Designing an antibody Fv against an Altererythrobacter cold-shock protein

Target cold-shock protein: MRVFGTVRGFDCEAGTGFLGPEIGGLLIPFRRIDVLRDNDAEIFKSQRLSYEVEETGCGGQQAVNLRIA

Starting Fv: VH: EVQLVESGGGLVQPGGSLRLSCAASGFNLDRHSIHWVRQAPGKGLEWVAEFILISGIRYYADSVKGRFTISADTSKNTAYLQMNSLRAEDTAVYYCAREFPNKYLYFEGNDFEYWGQGTLVTVSS VL: DIQMTQSPSSLSASVGDRVTITCRASQSIYYPLAWYQQKPGKAPKLLIYSTSNLQSGVPSRFSGSRSGTDFTLTISSLQPEDFATYYCQQAFSVPLTFGQGTKVEIK

The predicted pose of the binder on its target:
């Protein structure tokens, strides 16, 4: 199921960040390598992304198949 | 010289409406998130609302959802809080605040670096 | 929602004392927690951002740390100007939440 959120922070050296879901709740981690980008479009704070939520083996969640919205 | 100045507070009857303003100077509002935080007399801080201007996304505390609307006029560099269906428990000093912008390698999100002086809203018969 | 349980609610201390204030998150959070100081009739002032970083102009006697779900604000040697109410604030969940506050009073 595809949902929307806003980048709350992004560490460009680590290639990791967090999304605030548009509906609220806990921030969801994501990795740059999971962002589907046409070119070298930047990922920045307050940017809106669409994504899917995947459960991790540790009972946490991560965002995958992310697209700039 | 970042400044936030709230205005529009006053005395209003239960069920009434009031619009608060937050005039910003020293930065462009459209590049930031703006928040409203309130404090009832003798009580702690309560987050009320956020507007992320870049994305157009708004968030509200459950206690105000459906009654309050956060907005902004970027041509006036001013944010607003429209408060409808006011209740006695909405009595508080209302602050607007700007979060500390991320600058480096760590995530800092919603740390409120700048606050206005506050404006008092009293909801009483 | 992440709830922040702040302790103690109040304390009395003397100038020169070491003071520790704790906020406990209802869930494990990996991201920034802020600490604010508020004096009567004034807006809150940011002291600590991102759990342990001092805001510009904040004296070095203030420090912040985390152990698991426990976040602490420490004042190593209390000064007269430090008598105030202190709040923690989490930003790892929407809605954002504050601790209920800790009032630090002169003994």
């Amino acid at each position: 199921m595809r949902v929307f959120g806003t980048v709350r922070g992004f560490d460009c050296e680590a290639g990791t960040g967090f999304l605030g879901p548009e509906i609220g709740g806990l921030l969801i981690p994501f990795r740059r390598i999971d962002v589907l980008r046409d070119n070298d479009a930047e990922i920045f704070k307050s940017q809106r992304l669409s994504y899917e939520v995947e459960e991790t083996g540790c009972g946490g969640q991560q965002a995958v198949n992310l697209r700039i919205a | 010289e970042v400044q936030l100045v709230e205005s529009g507070g006053g005395l209003v009857q239960p069920g009434g409406s009031l619009r608060l303003s937050c005039a910003a100077s020293g930065f462009n509002l459209d590049r930031h998130s703006i928040h409203w935080v309130r404090q009832a007399p003798g009580k702690g801080l309560e987050w009320v609302a956020e507007f992320i201007l870049i994305s157009g996304i708004r968030y509200y505390a459950d206690s105000v959802k459906g009654r309050f609307t956060i907005s902004a006029d970027t041509s006036k560099n001013t944010a607003y809080l429209q408060m409808n269906s006011l209740r006695a428990e909405d009595t508080a000093v209302y602050y607007c605040a700007r979060e500390f912008p991320n600058k480096y390698l760590y995530f800092e999100g919603n740390d409120f670096e700048y606050w206005g002086q506050g404006t008092l809203v009293t909801v009483s018969s | 929602d992440i709830q922040m349980t702040q302790s103690p609610s109040s304390l009395s201390a003397s100038v020169g004392d070491r003071v520790t204030i704790t906020c406990r998150a209802s869930q494990s959070i990996y991201y920034p927690l802020a600490w604010y100081q508020q004096k009567p009739g004034k807006a809150p002032k940011l002291l600590i951002y991102s759990t342990s970083n001092l805001q510009s102009g904040v004296p070095s006697r203030f420090s912040g740390s985390r152990s698991g779900t426990d976040f602490t604000l420490t004042i190593s040697s209390l000064q007269p100007e430090d008598f105030a109410t202190y709040y923690c604030q989490q930003a790892f969940s929407v809605p954002l939440t504050f601790g209920q506050g800790t009032k630090v009073e002169i003994k």

The site spans strands and loops. Target F18, L26 and L27 form a hydrophobic patch facing the light chain, which also hydrogen-bonds to the backbone of target G25 and L27. The heavy chain meets a more polar surface, including target R8, E22, K45 and S46. Numbering is sequential along each chain, and the incumbent is the best design so far. All structures and binding effects here are computed estimates that await experimental confirmation.

1. Relative to the starting design, heavy S55A, heavy F107L and light F92Y make the predicted interaction stronger. Light Y92, in CDR-L3, keeps the backbone hydrogen bond to target L27 and adds packing against target F18, L26 and L27. Heavy L107, in CDR-H3, stays on target G9 but trades target R8 and L27 for F18, while heavy position 55 remains peripheral. Better coverage of the hydrophobic patch may explain the gain, though no substitution is isolated. All three carry forward.

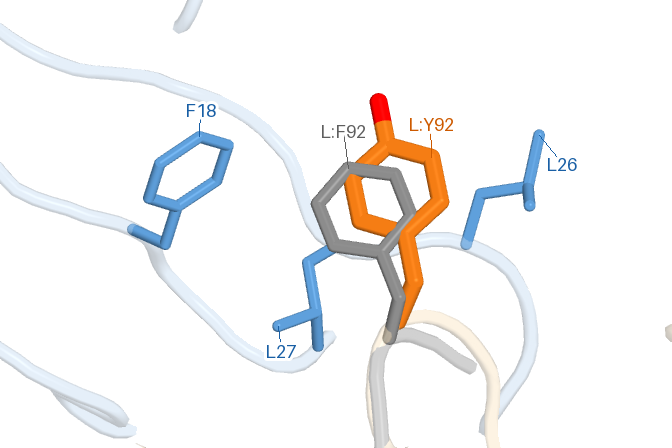
Light F92Y beside target F18, L26 and L27, with the old side chain gray, the new one orange and target residues blue. These views use one predicted model apiece and draw its polar contacts as dashes; the text follows the consensus of the predictions, so the two can differ.

2. The predicted outcome of heavy I54H, I57H and Y104A is a large loss of binding. In the incumbent, these positions rest against target S46, E22 with R48, and C12, respectively. The variant cannot be placed reliably. Polar histidines may suit the CDR-H2 contacts less well than isoleucines, but the three effects are inseparable.

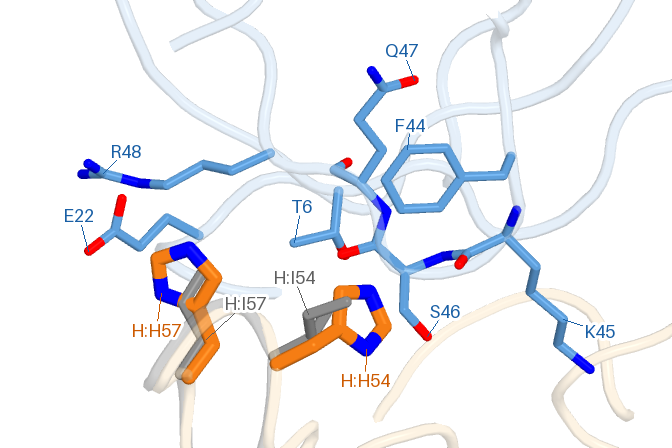
Heavy I54H and I57H, overlaid on the earlier pose, near target E22, S46 and R48.

3. The modelled effect of heavy Y104F on binding is neutral. This CDR-H3 tyrosine packs against target C12 and shares a backbone hydrogen bond with it, whereas phenylalanine holds no lasting contact. Those interactions appear dispensable, and the incumbent stays.

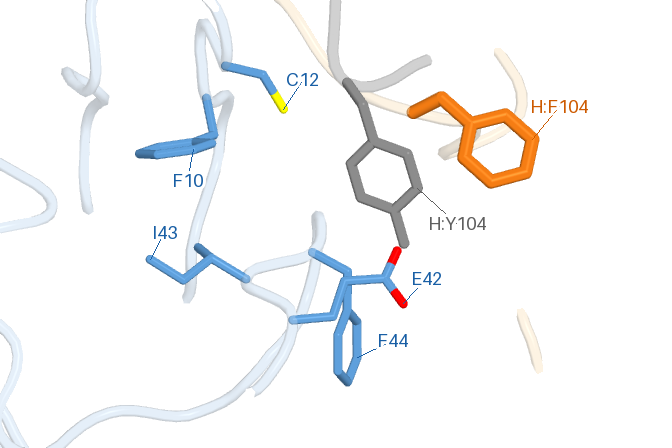
Heavy Y104F with target F10, C12 and F44.

4. As a variant of the incumbent, light A91S is predicted to bind about equally well and is not adopted. Both small residues merely graze target L27 from CDR-L3, so the added hydroxyl seems to find nothing useful to do.

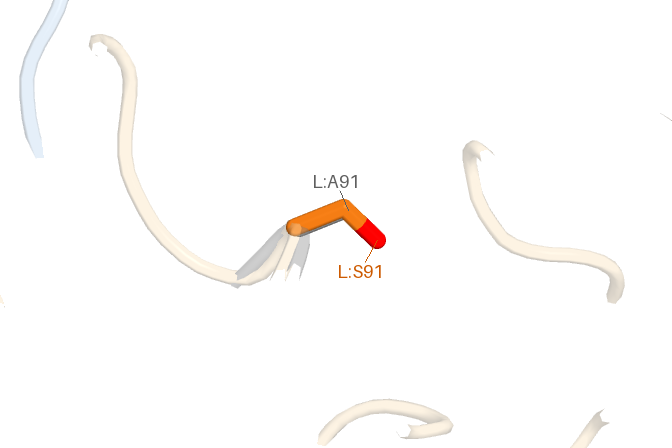
Light A91S, with no target residue near enough to draw.

5. Light Y31M makes the predicted interaction weaker than the incumbent's. The CDR-L1 tyrosine lies against target F18 and L27 and hydrogen-bonds to the backbone of target R8. Methionine sustains none of this, suggesting that a flexible hydrophobic chain cannot replace a ring bearing a hydroxyl.

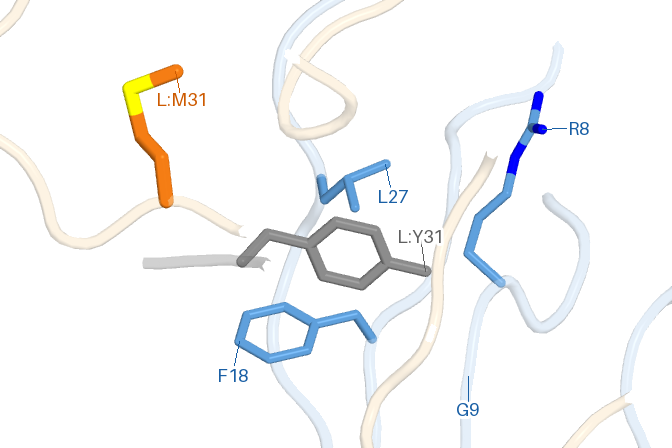
Light Y31M with target R8, F18 and L27.

6. The outcome of heavy I54M is no real change in computed binding. The longer side chain keeps the contact with target S46 and also reaches target F44, but its flexibility may offset the extra packing. Isoleucine stays.

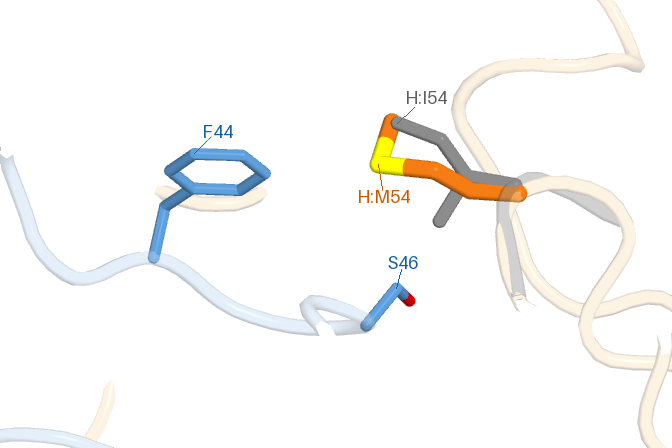
Heavy I54M with target F44 and S46.

7. The predicted effect of heavy P101K, heavy N102K and light Y31F is detrimental. The original heavy residues sit by target K45, where neither lysine keeps contact, possibly through charge repulsion. Light F31 retains target F18 but loses target L27 and the hydrogen bond to target R8. A salt bridge from heavy E99 to target R8 also disappears. Any of these changes could contribute.

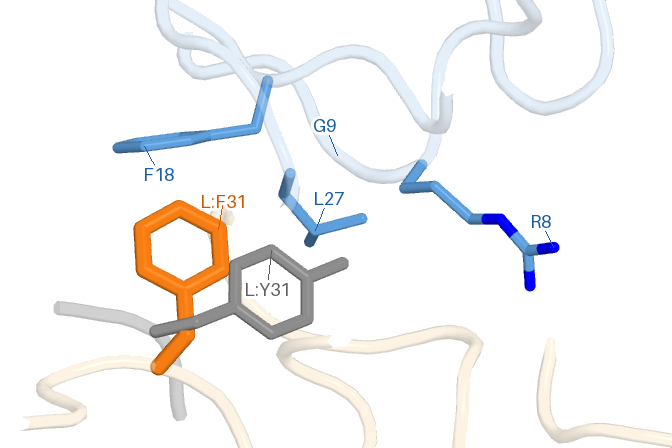
Light Y31F with target R8, F18 and L27.

8. Light Y30K gives a weaker predicted binder than the incumbent. The tyrosine only brushes target F18, and lysine makes no stable contact. The cost may be indirect: neighbouring light Y31 loses its hydrogen bond to target R8 and its packing with target L27, while light I2 leaves target L26.

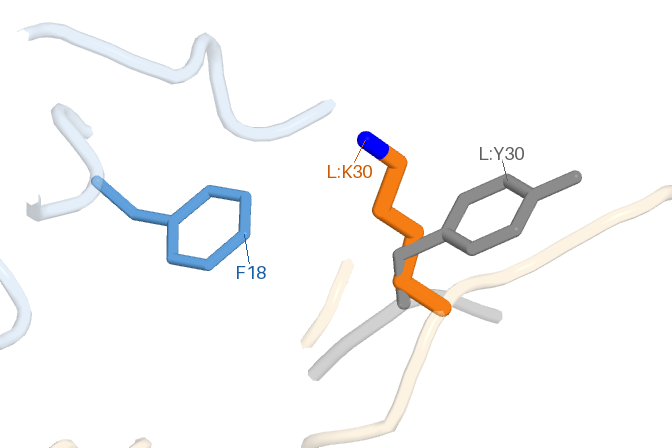
Light Y30K with target F18.

9. Relative to the incumbent, heavy I54V, heavy Y104F and light Y30M weaken the modelled interaction. Heavy V54 still meets target S46, heavy F104 gives up target C12 and skims F10, and light M30 packs against target F18. Since heavy Y104F alone is neutral, suspicion falls on the other two or the combination, but the contacts offer no clear explanation.

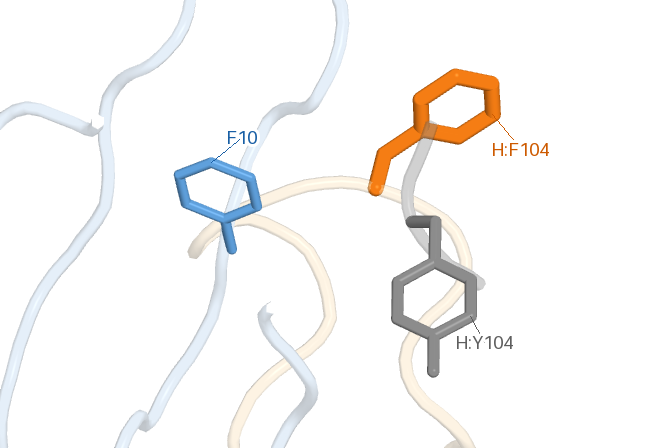
Heavy Y104F near target F10, with the old binder overlaid on the new pose.

10. The outcome of light Y31S is a large predicted loss of binding. No dependable pose emerges. Serine keeps a hydroxyl, but is probably too short to reach the backbone of target R8 or cover target F18 and L27 as tyrosine does.

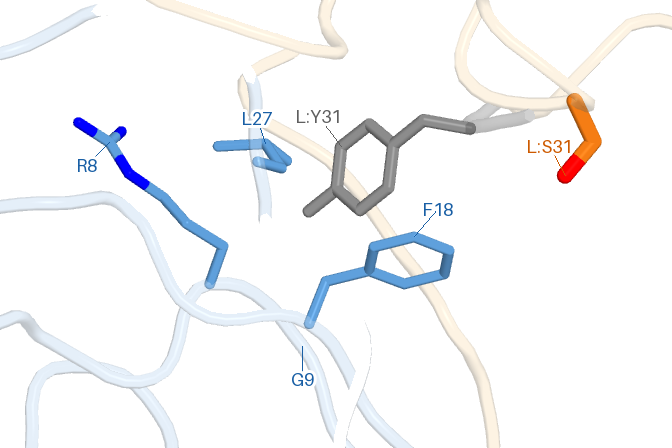
Light Y31S, overlaid on the earlier pose, near target R8, F18 and L27.

11. The computed effect of heavy S33R, light A91I and light V94G is severely detrimental. Heavy S33 and light A91 lightly touch target S46 and L27, respectively, so larger residues may crowd the interface. Light V94 lies on target G24 and shares a backbone hydrogen bond with target G25, an arrangement glycine could loosen. Without a reliable pose, the cause remains open.

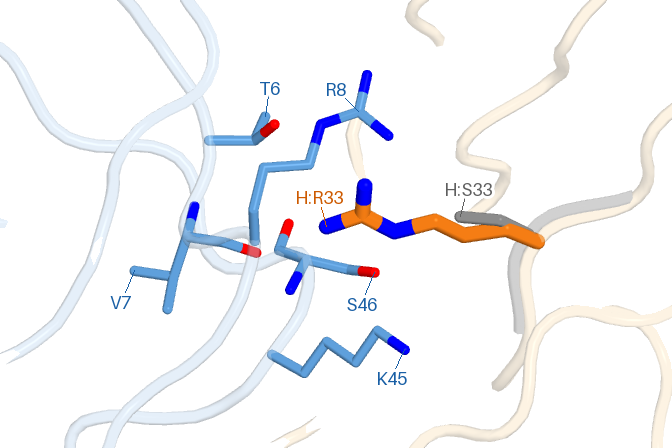
Heavy S33R, overlaid on the earlier pose, near target R8, K45 and S46.

12. Heavy Y59E is expected to bind far more weakly than the incumbent. The CDR-H2 tyrosine hydrogen-bonds to the backbone of target P21 and rests on target E22 and G24. The variant has no trustworthy placement, plausibly because glutamate removes both ring and hydrogen-bond donor while bringing negative charge near target E22.

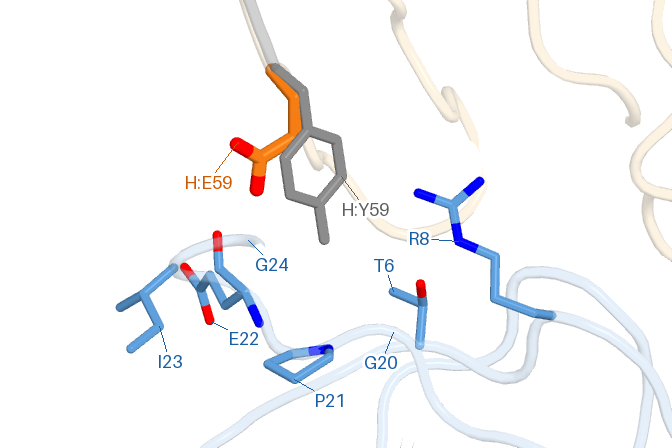
Heavy Y59E, overlaid on the earlier pose, near target P21, E22 and G24.

13. Together, heavy I54L, heavy Y59N and light Y92F make the predicted interaction much weaker. The new contacts are too uncertain to read. Asparagine may fall short of the target P21 backbone, and light F92 restores a residue that packs less extensively in the starting design. Neither effect can be separated from the change beside target S46.

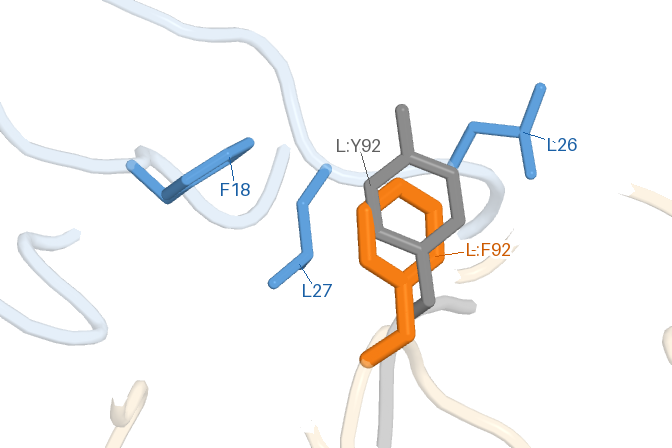
Light Y92F, overlaid on the earlier pose, near target F18, L26 and L27.

14. Heavy Y104V brings no real change in predicted binding. Valine loses the contacts with target C12, while heavy I57 gains one with target T6. Again the tyrosine seems unnecessary, though the incumbent is retained.

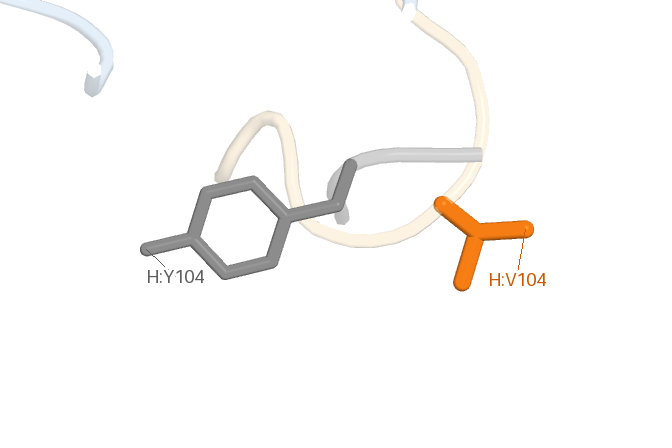
Heavy Y104V, with the old binder overlaid on the new pose and no target residue near enough to draw.

15. The predicted effect of heavy S33N is favorable. In CDR-H1, serine scarcely reaches target S46, whereas the longer asparagine hydrogen-bonds to it. Heavy N102 also gains a hydrogen bond to target S46, and heavy L107 adds packing with target F10. These gains apparently outweigh the lost salt bridge between heavy E99 and target R8. This design becomes the incumbent.

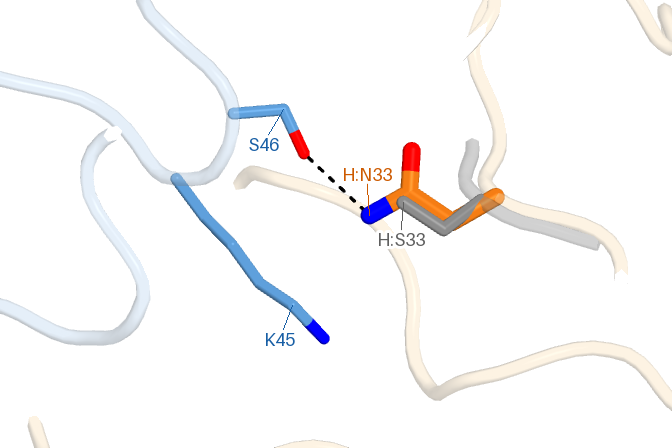
Heavy S33N with target K45 and S46.

16. As a variant of the new incumbent, light P32F is a weaker predicted binder. Proline has no persistent contact, while phenylalanine reaches target F18 and L27. Heavy A55 gains target R48, and the heavy E99 bridge to target R8 returns. However, light Y31 loses its hydrogen bond and packing with target R8, and heavy L107 leaves target F10. Proline may help by holding its neighbour in position.

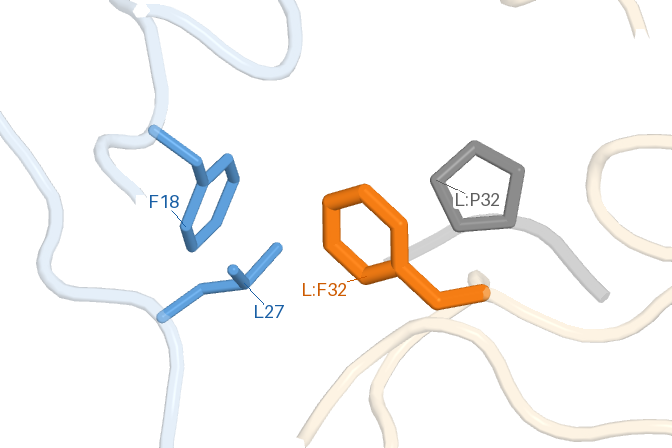
Light P32F with target F18 and L27.

17. Light S93G makes the modelled interaction neither stronger nor weaker. Serine hydrogen-bonds to the backbone of target G25 and packs against target L26, while glycine only grazes both. Elsewhere, heavy L105 gains target F44 and heavy N102 loses its packing with target K45. The serine contacts seem minor or compensated, and the incumbent stands.

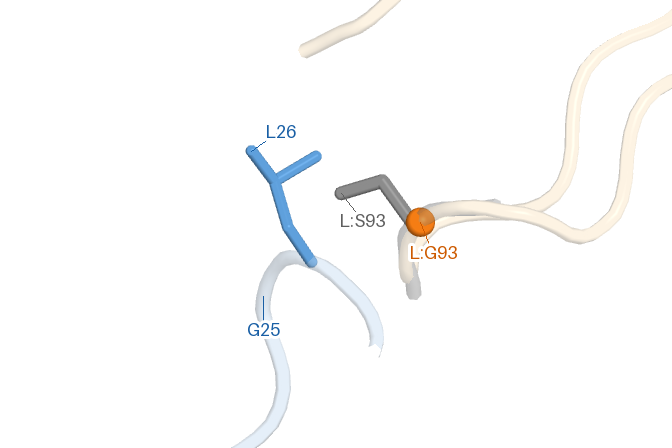
Light S93G with target G25 and L26.

18. The outcome of heavy Y59D is a large loss of predicted binding. The complex cannot be modelled with confidence. Like glutamate, aspartate presumably cannot replace the tyrosine's hydrogen bond to target P21 or its packing against target E22 and G24, and its charge may add repulsion.

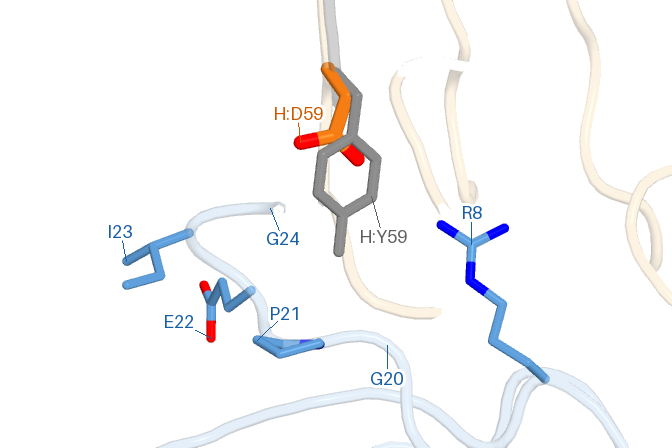
Heavy Y59D, overlaid on the earlier pose, near target P21, E22 and G24.

The best overall is design 15, carrying heavy S33N, S55A and F107L with light F92Y. Its predicted binding is far better than that of the start, and its interface is modelled with moderate confidence.

Final Fv: VH: EVQLVESGGGLVQPGGSLRLSCAASGFNLDRHNIHWVRQAPGKGLEWVAEFILIAGIRYYADSVKGRFTISADTSKNTAYLQMNSLRAEDTAVYYCAREFPNKYLYLEGNDFEYWGQGTLVTVSS VL: DIQMTQSPSSLSASVGDRVTITCRASQSIYYPLAWYQQKPGKAPKLLIYSTSNLQSGVPSRFSGSRSGTDFTLTISSLQPEDFATYYCQQAYSVPLTFGQGTKVEIK

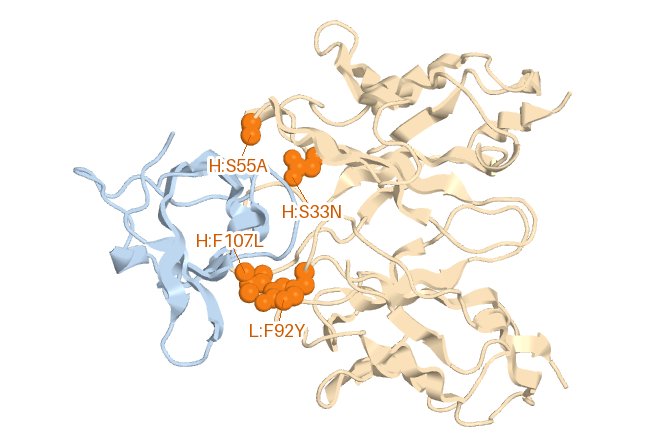
The whole final complex, with the target pale blue, the binder pale orange and side chains that differ from the start as orange spheres.

Against this target, the predictions favor tyrosine where packing and a hydrogen bond to the target backbone come together: light Y31 at target R8, F18 and L27, and heavy Y59 at target P21, E22 and G24. Every design replacing either fares worse. They also favor a modest polar side chain, asparagine, at heavy 33 to reach target S46. Aromatic light Y92 and aliphatic heavy L107 cover the hydrophobic patch, although their benefit is seen only jointly with heavy A55. Acidic heavy E50 and E99 pair with target R8 and K45 in the model, but neither is varied.

Heavy 104 and light 91 and 93 tolerate the single substitutions tried, as heavy 54 tolerates methionine, without predicted gain. The predictions argue against acids at heavy 59 and against disturbing light Y30 or P32, which appear to support light Y31. Extra hydrophobic contact seems a poor trade when it costs that tyrosine its hydrogen bond.